The target is an archaeal polymerase nucleotidyl transferase domain-containing protein.

Target sequence: MRRRLQRAEMAKKWREWVPRLVEAAREVLGDDVEVYVFGSAAEGRLTAASDVDVLVVVESPPQDFFELERIKEEVETRAGLPRRHPFEIHLVGRGEAEFYLRGLRVTAVRVA

Starting binder: QNVEGLTRKDFIERLKEVRDLVKDERTKRIFQRVIKLVKSMPSFHPESARPYLEHRERLKAAQ

Folding the sequences together gives this model.
């Protein structure tokens, strides 16, 4: 019960948490990363069950699923996120980011 | 490592088997994250499993 409320509260306040995610991403992936929030959070349409979609853009992301997920987990840990949190990290290269941001015309907020 | 004909469902089952054998809690979490990723992919291409199968062989050799 309390953990559900904490997760939902973190999602509502995603703008307070995202600077921590940005700093962690820079520590793990380098200073030239780009970070966006997109989807329901960016559109102001969050529900209690919503994720906060975070797009992290690097030049050459790992193609190995295991390494990709290990890096996401490291960023989450360095940002101080609890194990149950609303943030869904999408780690992508520049080409895939262009598909998300221009090809699908999703609403996105650049946060780094 | 023969991945031809490997389905998404078969790959997920193999990931679960390794997750259950791994003793390290962080490594178990990483496998669980990979299972979630594979479940959510729009499409599954068997060649995507190749690096994982190589990793699985290293884990088996360590036991």
């Amino acid at each position: 019960m309390r953990r559900r409320l904490q997760r939902a509260e973190m999602a509502k306040k995603w703008r307070e948490w995202v600077p921590r995610l940005v700093e962690a991403a820079r520590e793990v992936l380098g200073d030239d990363v780009e970070v966006y929030v997109f989807g329901s959070a960016a559109e102001g349409r969050l529900t209690a069950a919503s994720d906060v979609d975070v797009l992290v853009v690097v030049e050459s992301p790992p193609q190995d699923f295991f390494e990709l997920e290990r890096i996401k987990e490291e960023v989450e840990t360095r940002a101080g996120l609890p194990r149950r949190h609303p943030f869904e990290i999408h780690l992508v290269g520049r080409g895939e980011a262009e598909f998300y941001l221009r090809g699908l015309r999703v609403t996105a907020v650049r946060v780094a | 490592q023969n991945v031809e004909g490997l389905t998404r469902k078969d790959f997920i089952e193999r990931l679960k088997e390794v997750r259950d054998l791994v003793k390290d809690e962080r490594t178990k979490r990483i496998f669980q994250r990979v299972i979630k990723l594979v479940k959510s992919m729009p499409s599954f291409h068997p060649e995507s499993a190749r690096p994982y199968l190589e990793h699985r062989e290293r884990l088996k050799a360590a036991q």

All structures and effects on binding described here were computed, and none was measured.

The first trial applied K23E+R26P+V34L+R56L to the starting binder, the initial reference. On binder helix 2, Arg26 had formed salt bridges with the target's Glu73 and Glu74, and Val34 had rested on its Phe65 and Glu69; binder Lys23 and Arg56 had no consistent partners. The variant underperformed in silico and could not be placed reliably on the target. Proline removes the charge and can disturb a helix, but its share of the loss was not isolated.

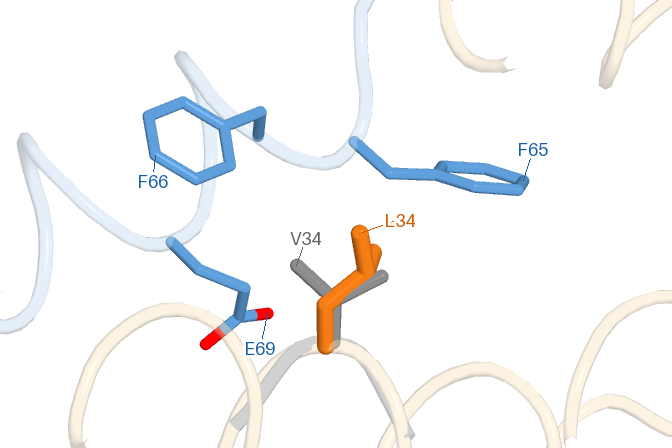
V34L overlaid on the reference pose, with the old side chain gray, the new one orange, and target Phe65, Phe66 and Glu69 blue. Dashes in these pictures mark polar contacts in a single prediction; the description keeps to bonds found in a majority of the models.

Trial 2, R29E+I30N+R33H+V34K, altered one face of helix 2. Binder Arg29 had paired with target Glu73, and binder Arg33 with target Glu69 and Glu76, while binder Ile30 and Val34 covered a patch including target Phe65 and Phe66. The set was predicted to destabilize the complex. No dependable pose emerged, plausibly because salt bridges were removed and polar groups were set against aromatic rings.

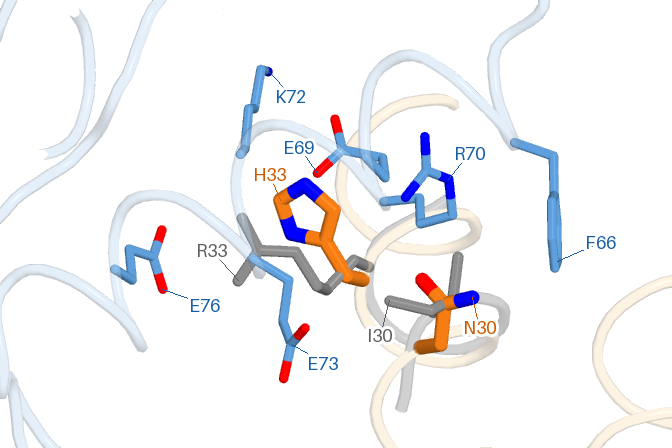
R33H+I30N overlaid on the reference pose, with target Phe66, Glu69, Arg70, Lys72, Glu73 and Glu76.

Trial 3 combined F11Y+R29L+R33E+M41D, replacing the same two arginines along with binder Phe11 in helix 1 and Met41 in a loop, both of which had touched target Phe65. It underperformed the reference in silico, with its position unresolved. The new acids may have been poorly suited to the target's glutamates and nonpolar ring.

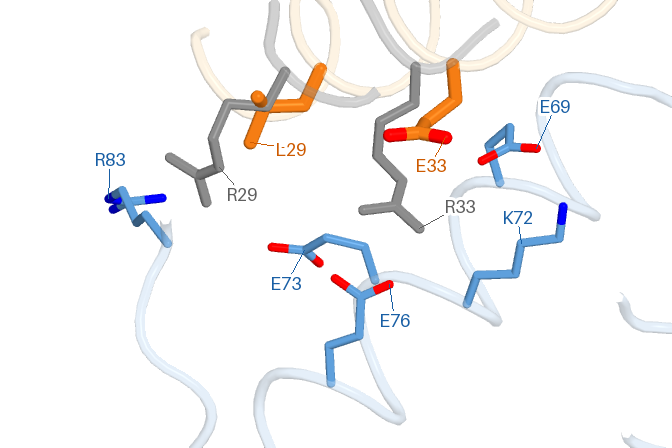
R33E+R29L overlaid on the reference pose, with target Glu69, Glu73, Glu76 and Arg83.

In trial 4, R26E+R29D+R33L+L37R replaced the three salt-bridging arginines of helix 2 and binder Leu37, which had lain against target Phe65 and Glu69. The prediction was a destabilized complex, without trustworthy contacts. Removing so much positive charge opposite an acidic helix was a likely cause.

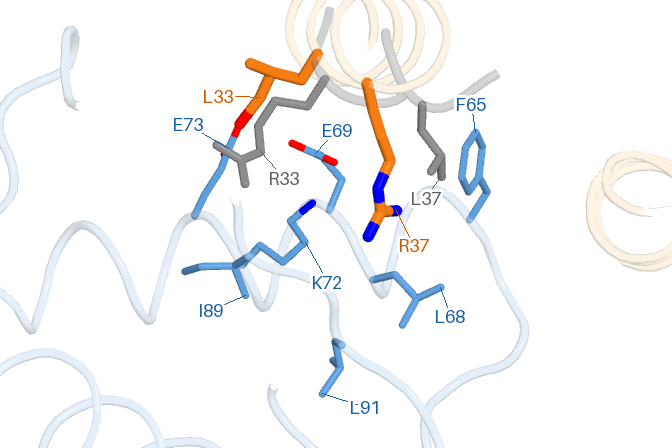
L37R+R33L near target Phe65, Leu68, Glu69, Lys72 and Glu73.

Trial 5, R26G+R33Y, changed just two of the binder arginines that had paired with target glutamates. This variant underperformed in silico and had no well-defined pose. Neither new residue can form a salt bridge, and glycine may also have loosened the helix.

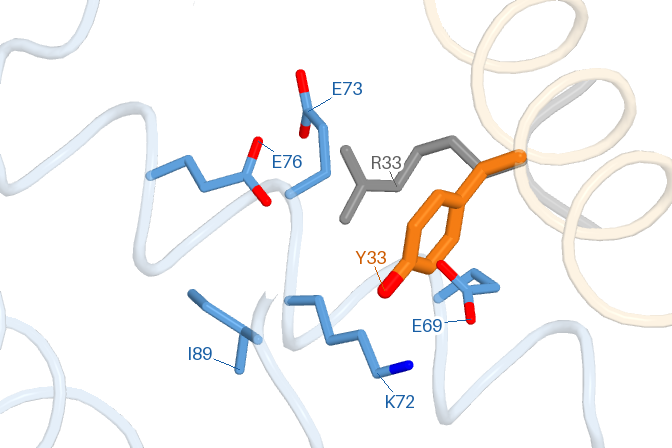
R33Y overlaid on the reference pose, with target Glu69, Lys72, Glu73 and Glu76.

Trial 6 made R26M+F31H+R33M+V34A. Besides those two arginines, it replaced binder Phe31, which had touched target Phe66, and binder Val34, next to target Phe65 and Glu69. Predicted stability was about unchanged, and the reference stayed. With the pose uncertain, contacts could not explain this tolerance, which showed that losing the arginines did not always carry a net cost.

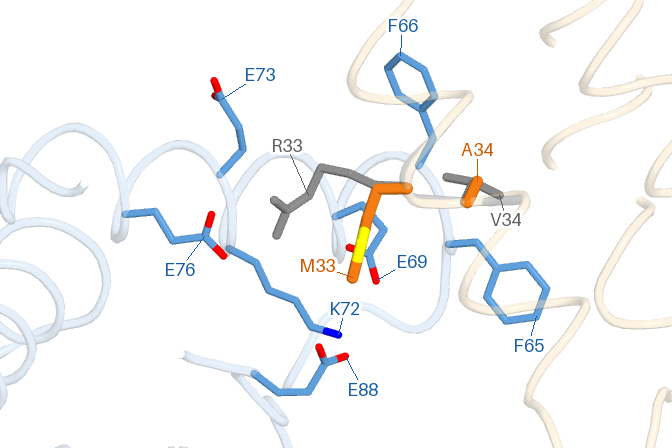
R33M+V34A overlaid on the reference pose, with target Phe65, Phe66, Glu69, Glu73 and Glu76.

Trial 7 introduced F31L+L37R+H55R+R56L. Binder Phe31 and, on helix 3, His55 had both touched target Phe66; binder Leu37 had met target Phe65 and Glu69, and binder Arg56 had been free. The combination was predicted to stabilize the complex greatly and became the reference. Binder Arg37 now lay along target Phe65 and Leu68 and paired with Glu69, despite the target's nearby Lys72. Binder Arg55 formed a salt bridge with target Asp64 and joined binder Leu31 and Leu56 around target Phe66, from which binder Thr27 and Ile30 withdrew. Arginine can cover a ring with its stem while its tip reaches an acid, which may have helped, although no substitution could be credited alone.

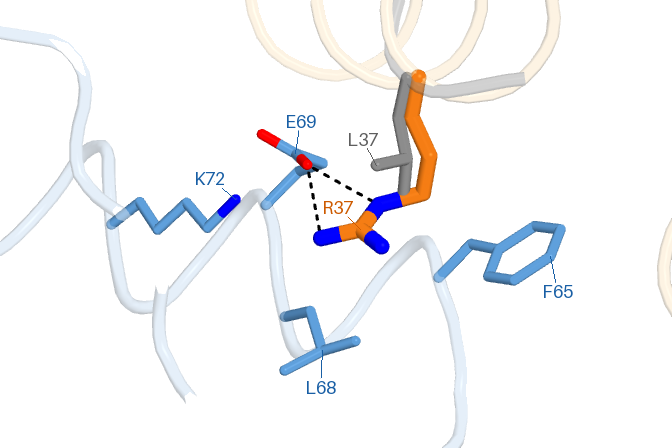
L37R beside target Phe65, Leu68, Glu69 and Lys72.

Trial 8, R26G+R37Q+V38A+R55H, replaced the binder arginines paired with target Glu73, Glu69 and Asp64, and shortened binder Val38 beside target Phe65. It underperformed the new reference by a wide margin in silico, giving no reliable arrangement. Losing several salt bridges together with some nonpolar surface was probably too much.

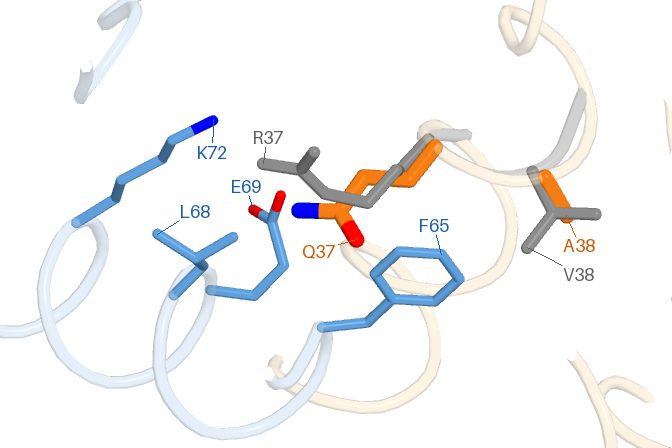
R37Q+V38A overlaid on the reference pose, with target Phe65, Leu68, Glu69 and Lys72.

Trial 9 tested R26Y+L31Y+Y52L+R55W. In the reference, binder Tyr52 on helix 3 lay over target Asp64, Phe65 and Phe66 and hydrogen-bonded to the Phe65 backbone. Binder Leu31 touched target Phe66, and the arginines paired with target Glu73 and Asp64. Strong destabilization was predicted, and the new contacts were indeterminate. Lost polar interactions or crowding by the added rings could have been responsible.

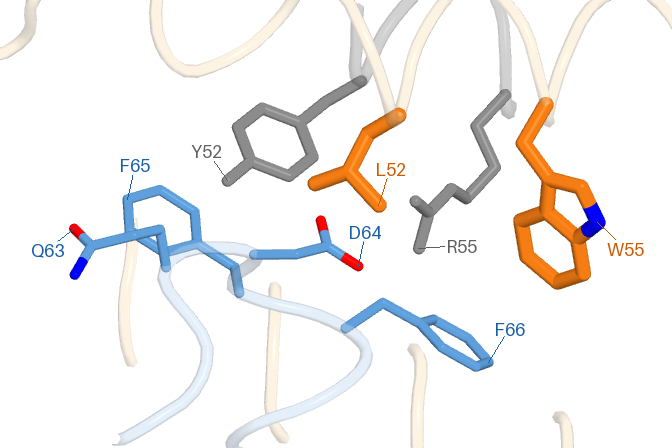
Y52L+R55W near target Gln63, Asp64, Phe65 and Phe66.

In trial 10, R33N+M41L+Y52F+R55V changed those two helix 3 positions again, along with binder Arg33, the partner of target Glu69 and Glu76, and binder Met41, beside target Phe65. The variant underperformed badly in silico and found no clear pose. Phenylalanine lacks tyrosine's hydroxyl, and asparagine and valine are uncharged, so the binder may have lost too many polar anchors.

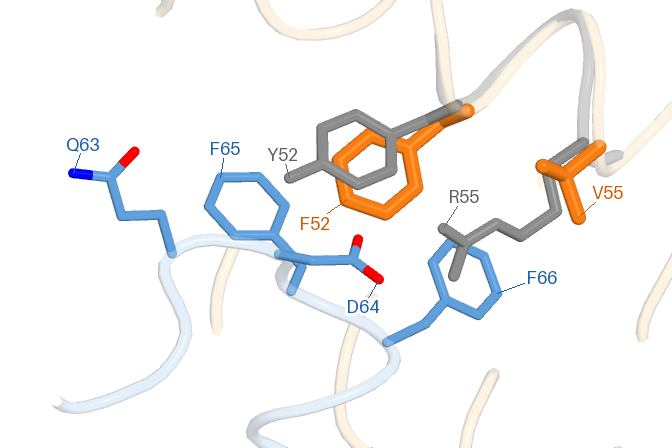
Y52F+R55V overlaid on the reference pose, with target Gln63, Asp64, Phe65 and Phe66.

Trial 11 made R37L+K39E on helix 2. Binder Arg37 had engaged target Phe65, Leu68 and Glu69, whereas binder Lys39 had no regular partner. The pair was predicted to destabilize the complex. Binder Leu37 kept only target Phe65, Glu39 stayed out of contact, and binder Lys36 lost its salt bridge to target Glu88. Weaker charge pairing seemed the likely cost in this background.

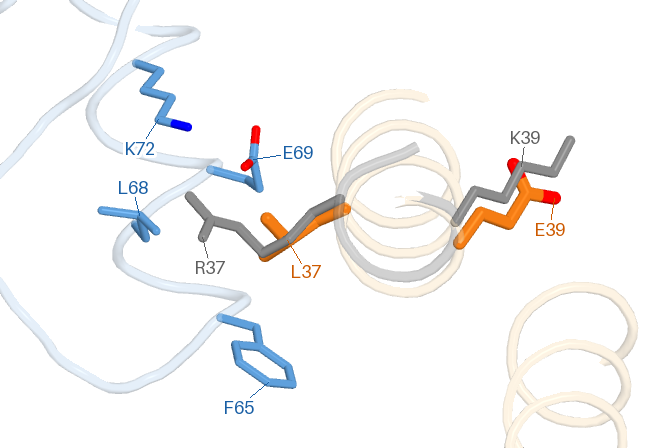
R37L+K39E shown with target Phe65, Leu68, Glu69 and Lys72.

Trial 12 was R26E+Y52M. Binder Arg26 had paired with target Glu73 while sitting near the like charge of target Arg70, and binder Tyr52 had covered target Asp64 through Phe66. The variant far outperformed the reference in silico, and both substitutions were carried forward. Binder Glu26 made no lasting contact, while Met52 lay on both target phenylalanines without the backbone hydrogen bond. Binder Phe11 and Thr27 regained target Phe65 and Phe66, respectively. A slimmer side chain may have let the binder settle around the rings, though relief of repulsion from target Arg70 could also have contributed.

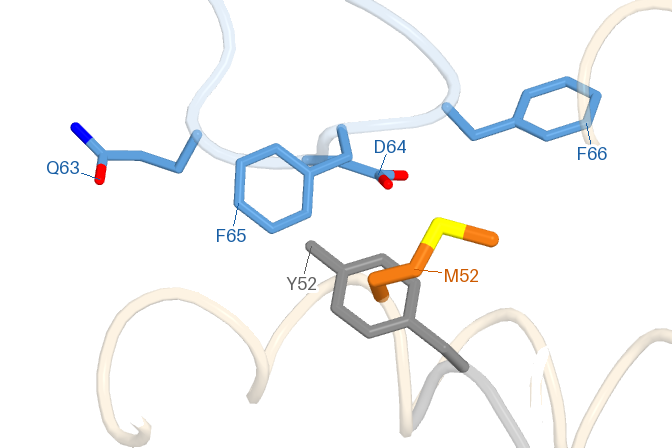
Y52M beside target Gln63, Asp64, Phe65 and Phe66.

Trial 13, F11V+R55L, replaced binder Phe11, against target Phe65, and binder Arg55, which by now touched target Phe66 and paired with its Asp64 and Glu67. A large destabilization was predicted, with no credible pose. Valine may have been too short to reach the ring, and leucine offered the acids no polar partner.

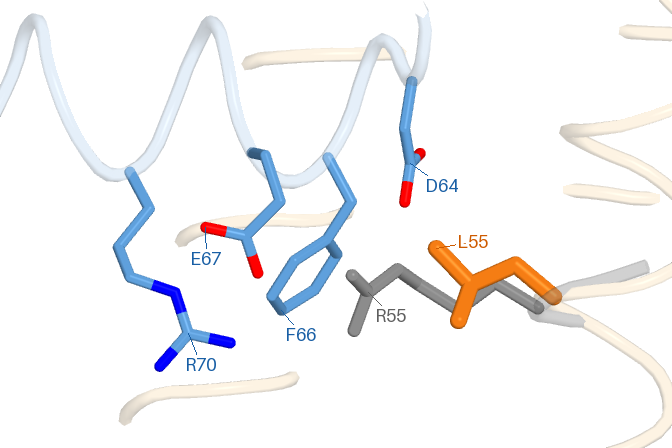
R55L overlaid on the reference pose, with target Asp64, Phe66, Glu67 and Arg70.

Trial 14 combined T27V+R29D+P51R+R55V. Binder Thr27 had touched target Phe66, binder Arg29 had paired with target Glu73, and binder Pro51 and Arg55 had both met target Asp64. In silico the variant underperformed severely, and its placement was uncertain. Possible causes included an aspartate facing a glutamate and, again, a nonpolar residue at binder position 55.

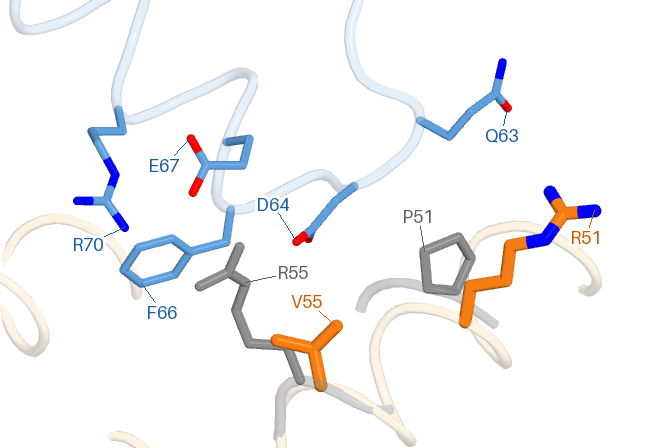
R55V+P51R overlaid on the reference pose, with target Gln63, Asp64, Phe66 and Glu67.

Trial 15 made Q1M+R37L. The binder's terminal Gln1 had made no consistent contact, while its Arg37 had paired with target Glu69. The substitutions were predicted to destabilize the complex sharply, leaving no interpretable interface. Since the terminus lay outside the contact surface, the lost salt bridge was the likelier cause here, as in trial 11.

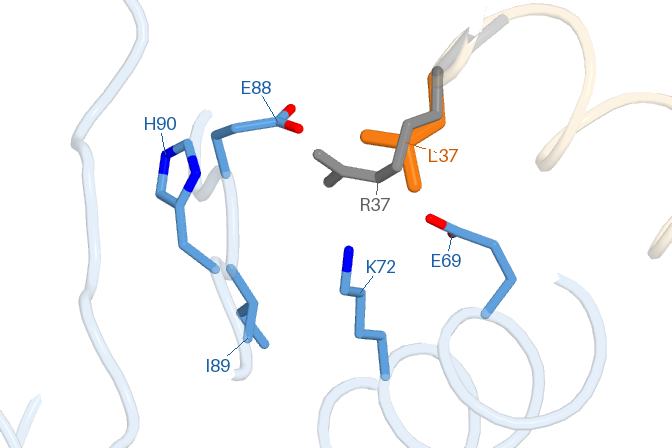
R37L overlaid on the reference pose, with target Glu69, Lys72 and Glu88.

Trial 16 introduced E26R+M52T+R55H+L59M. Binder Glu26 and Leu59 had lacked regular partners, Met52 had covered both target phenylalanines, and Arg55 had paired with target Asp64 and Glu67. This variant outperformed the reference in silico and replaced it. Binder Thr52 hydrogen-bonded to target Asp64 and the Phe65 backbone, and binder His55 hydrogen-bonded to the same aspartate while touching target Phe66. Binder Met59 also reached that ring, and binder Arg26 recovered target Glu73. The hydrogen bonds and added packing may have outweighed the lost salt bridges. Two substitutions reversed parts of earlier gains, a reminder that a successful group does not vouch for each member.

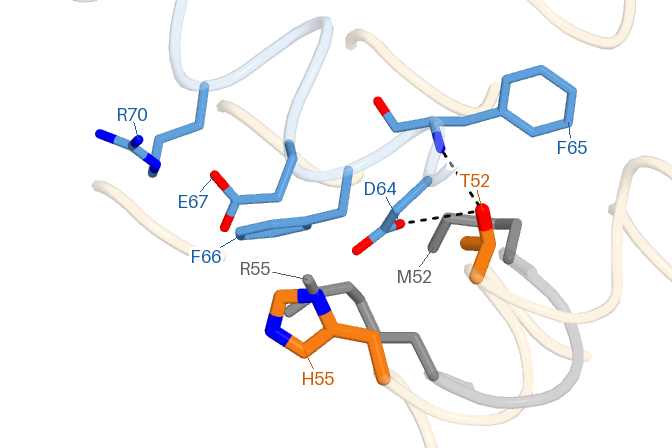
R55H+M52T near target Asp64, Phe65, Phe66 and Glu67.

In trial 17, R37L+H55R replaced the binder's arginine paired with target Glu69 and its histidine bonded to target Asp64. The variant ran about level in silico and was not kept. Binder Leu37 rested on target Phe65 and Glu69, and binder Arg55 paired with target Asp64 and Glu67. Those bridges may have offset the one lost, or binder Arg37 may have mattered less in this background.

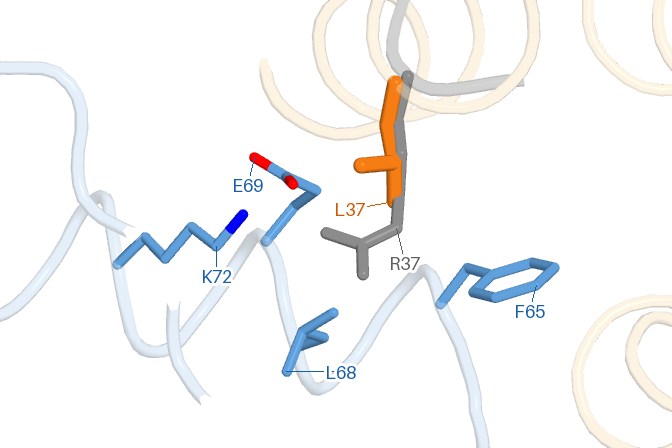
R37L beside target Phe65, Leu68, Glu69 and Lys72.

Trial 18 tested L31F+R33G+S48K+P51H. Binder Leu31 had touched target Phe66, and binder Arg33 had paired with target Glu69 and Glu76. On binder helix 3, Ser48 had only grazed target Gln63 and Phe65, while Pro51 sat against target Gln63 and Asp64. The complex was predicted to be much less stable, with no settled pose. Glycine removed salt bridges and could have weakened helix 2, although the three bulkier residues may also have interfered.

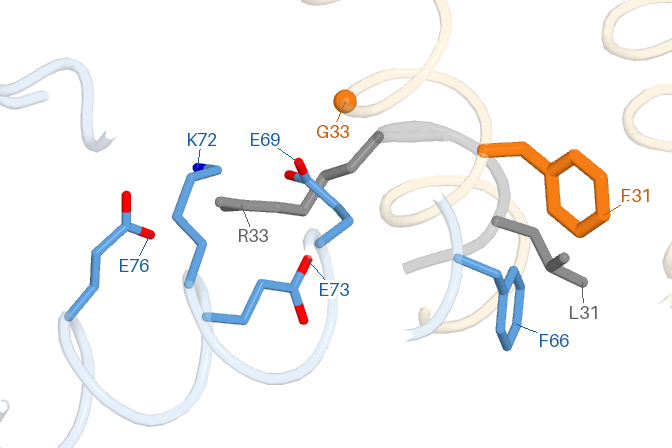
R33G+L31F near target Phe66, Glu69, Lys72, Glu73 and Glu76.

Trial 19 made V3I+K9E+S48E+H55R. Binder Val3 and Lys9 had lain outside the interface, Ser48 at its rim, and His55 against target Asp64 and Phe66. Predicted stability was essentially the same, so the reference was retained. Binder Ile3 and Glu9 remained unengaged, Glu48 stayed marginal, and Arg55 again paired with target Asp64 and Glu67. Histidine and arginine thus seemed comparably suited to this site, which made compensation a less convincing account of trial 17.

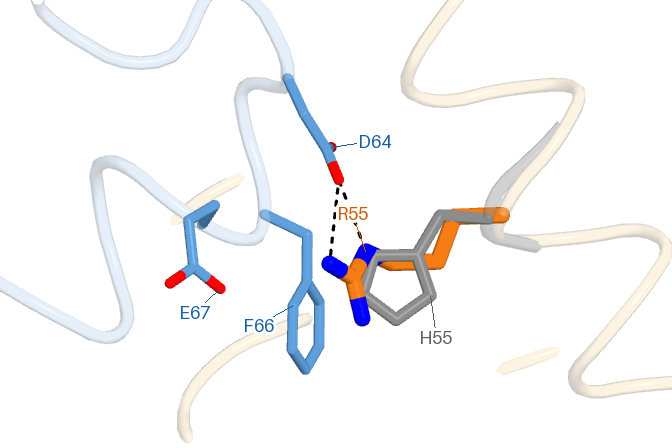
H55R beside target Asp64, Phe66 and Glu67.

The best design overall came from trial 16. It differed from the start by F31L+L37R+Y52T+R56L+L59M, far outperformed it in silico, and had a confidently predicted interface.

Best binder: QNVEGLTRKDFIERLKEVRDLVKDERTKRILQRVIKRVKSMPSFHPESARPTLEHLERMKAAQ

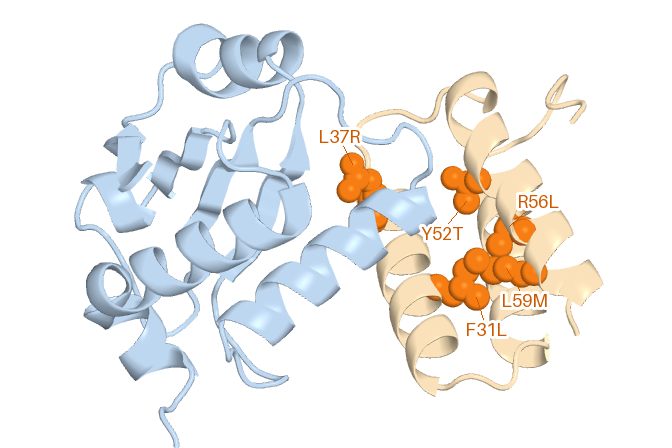
The whole final complex, with the target pale blue, the binder pale orange, and side chains that differ from the start as orange spheres.

Taken together, the predictions favored a binder that enclosed the target's Phe65 and Phe66 and supplied polar partners to the surrounding acids. Binder Phe11, Val34 and Met41 covered the first ring, while Thr27, Ile30, Leu31 and Met59 presented largely nonpolar surface to the second. Along binder helix 2, arginines at 29, 33 and 37 matched target Glu69, Glu73 and Glu76, although the value of Arg37 depended on its background and position 26 tolerated either charge. On binder helix 3, the favored arrangement had a small hydrogen-bonding threonine at 52 and histidine or arginine at 55, both facing target Asp64. The predictions disfavored acids at binder positions 29 and 33, glycine or proline in helix 2, charged replacements for Val34 or Met41, and hydrophobic residues at 55, with the caution that each was tested only alongside other substitutions.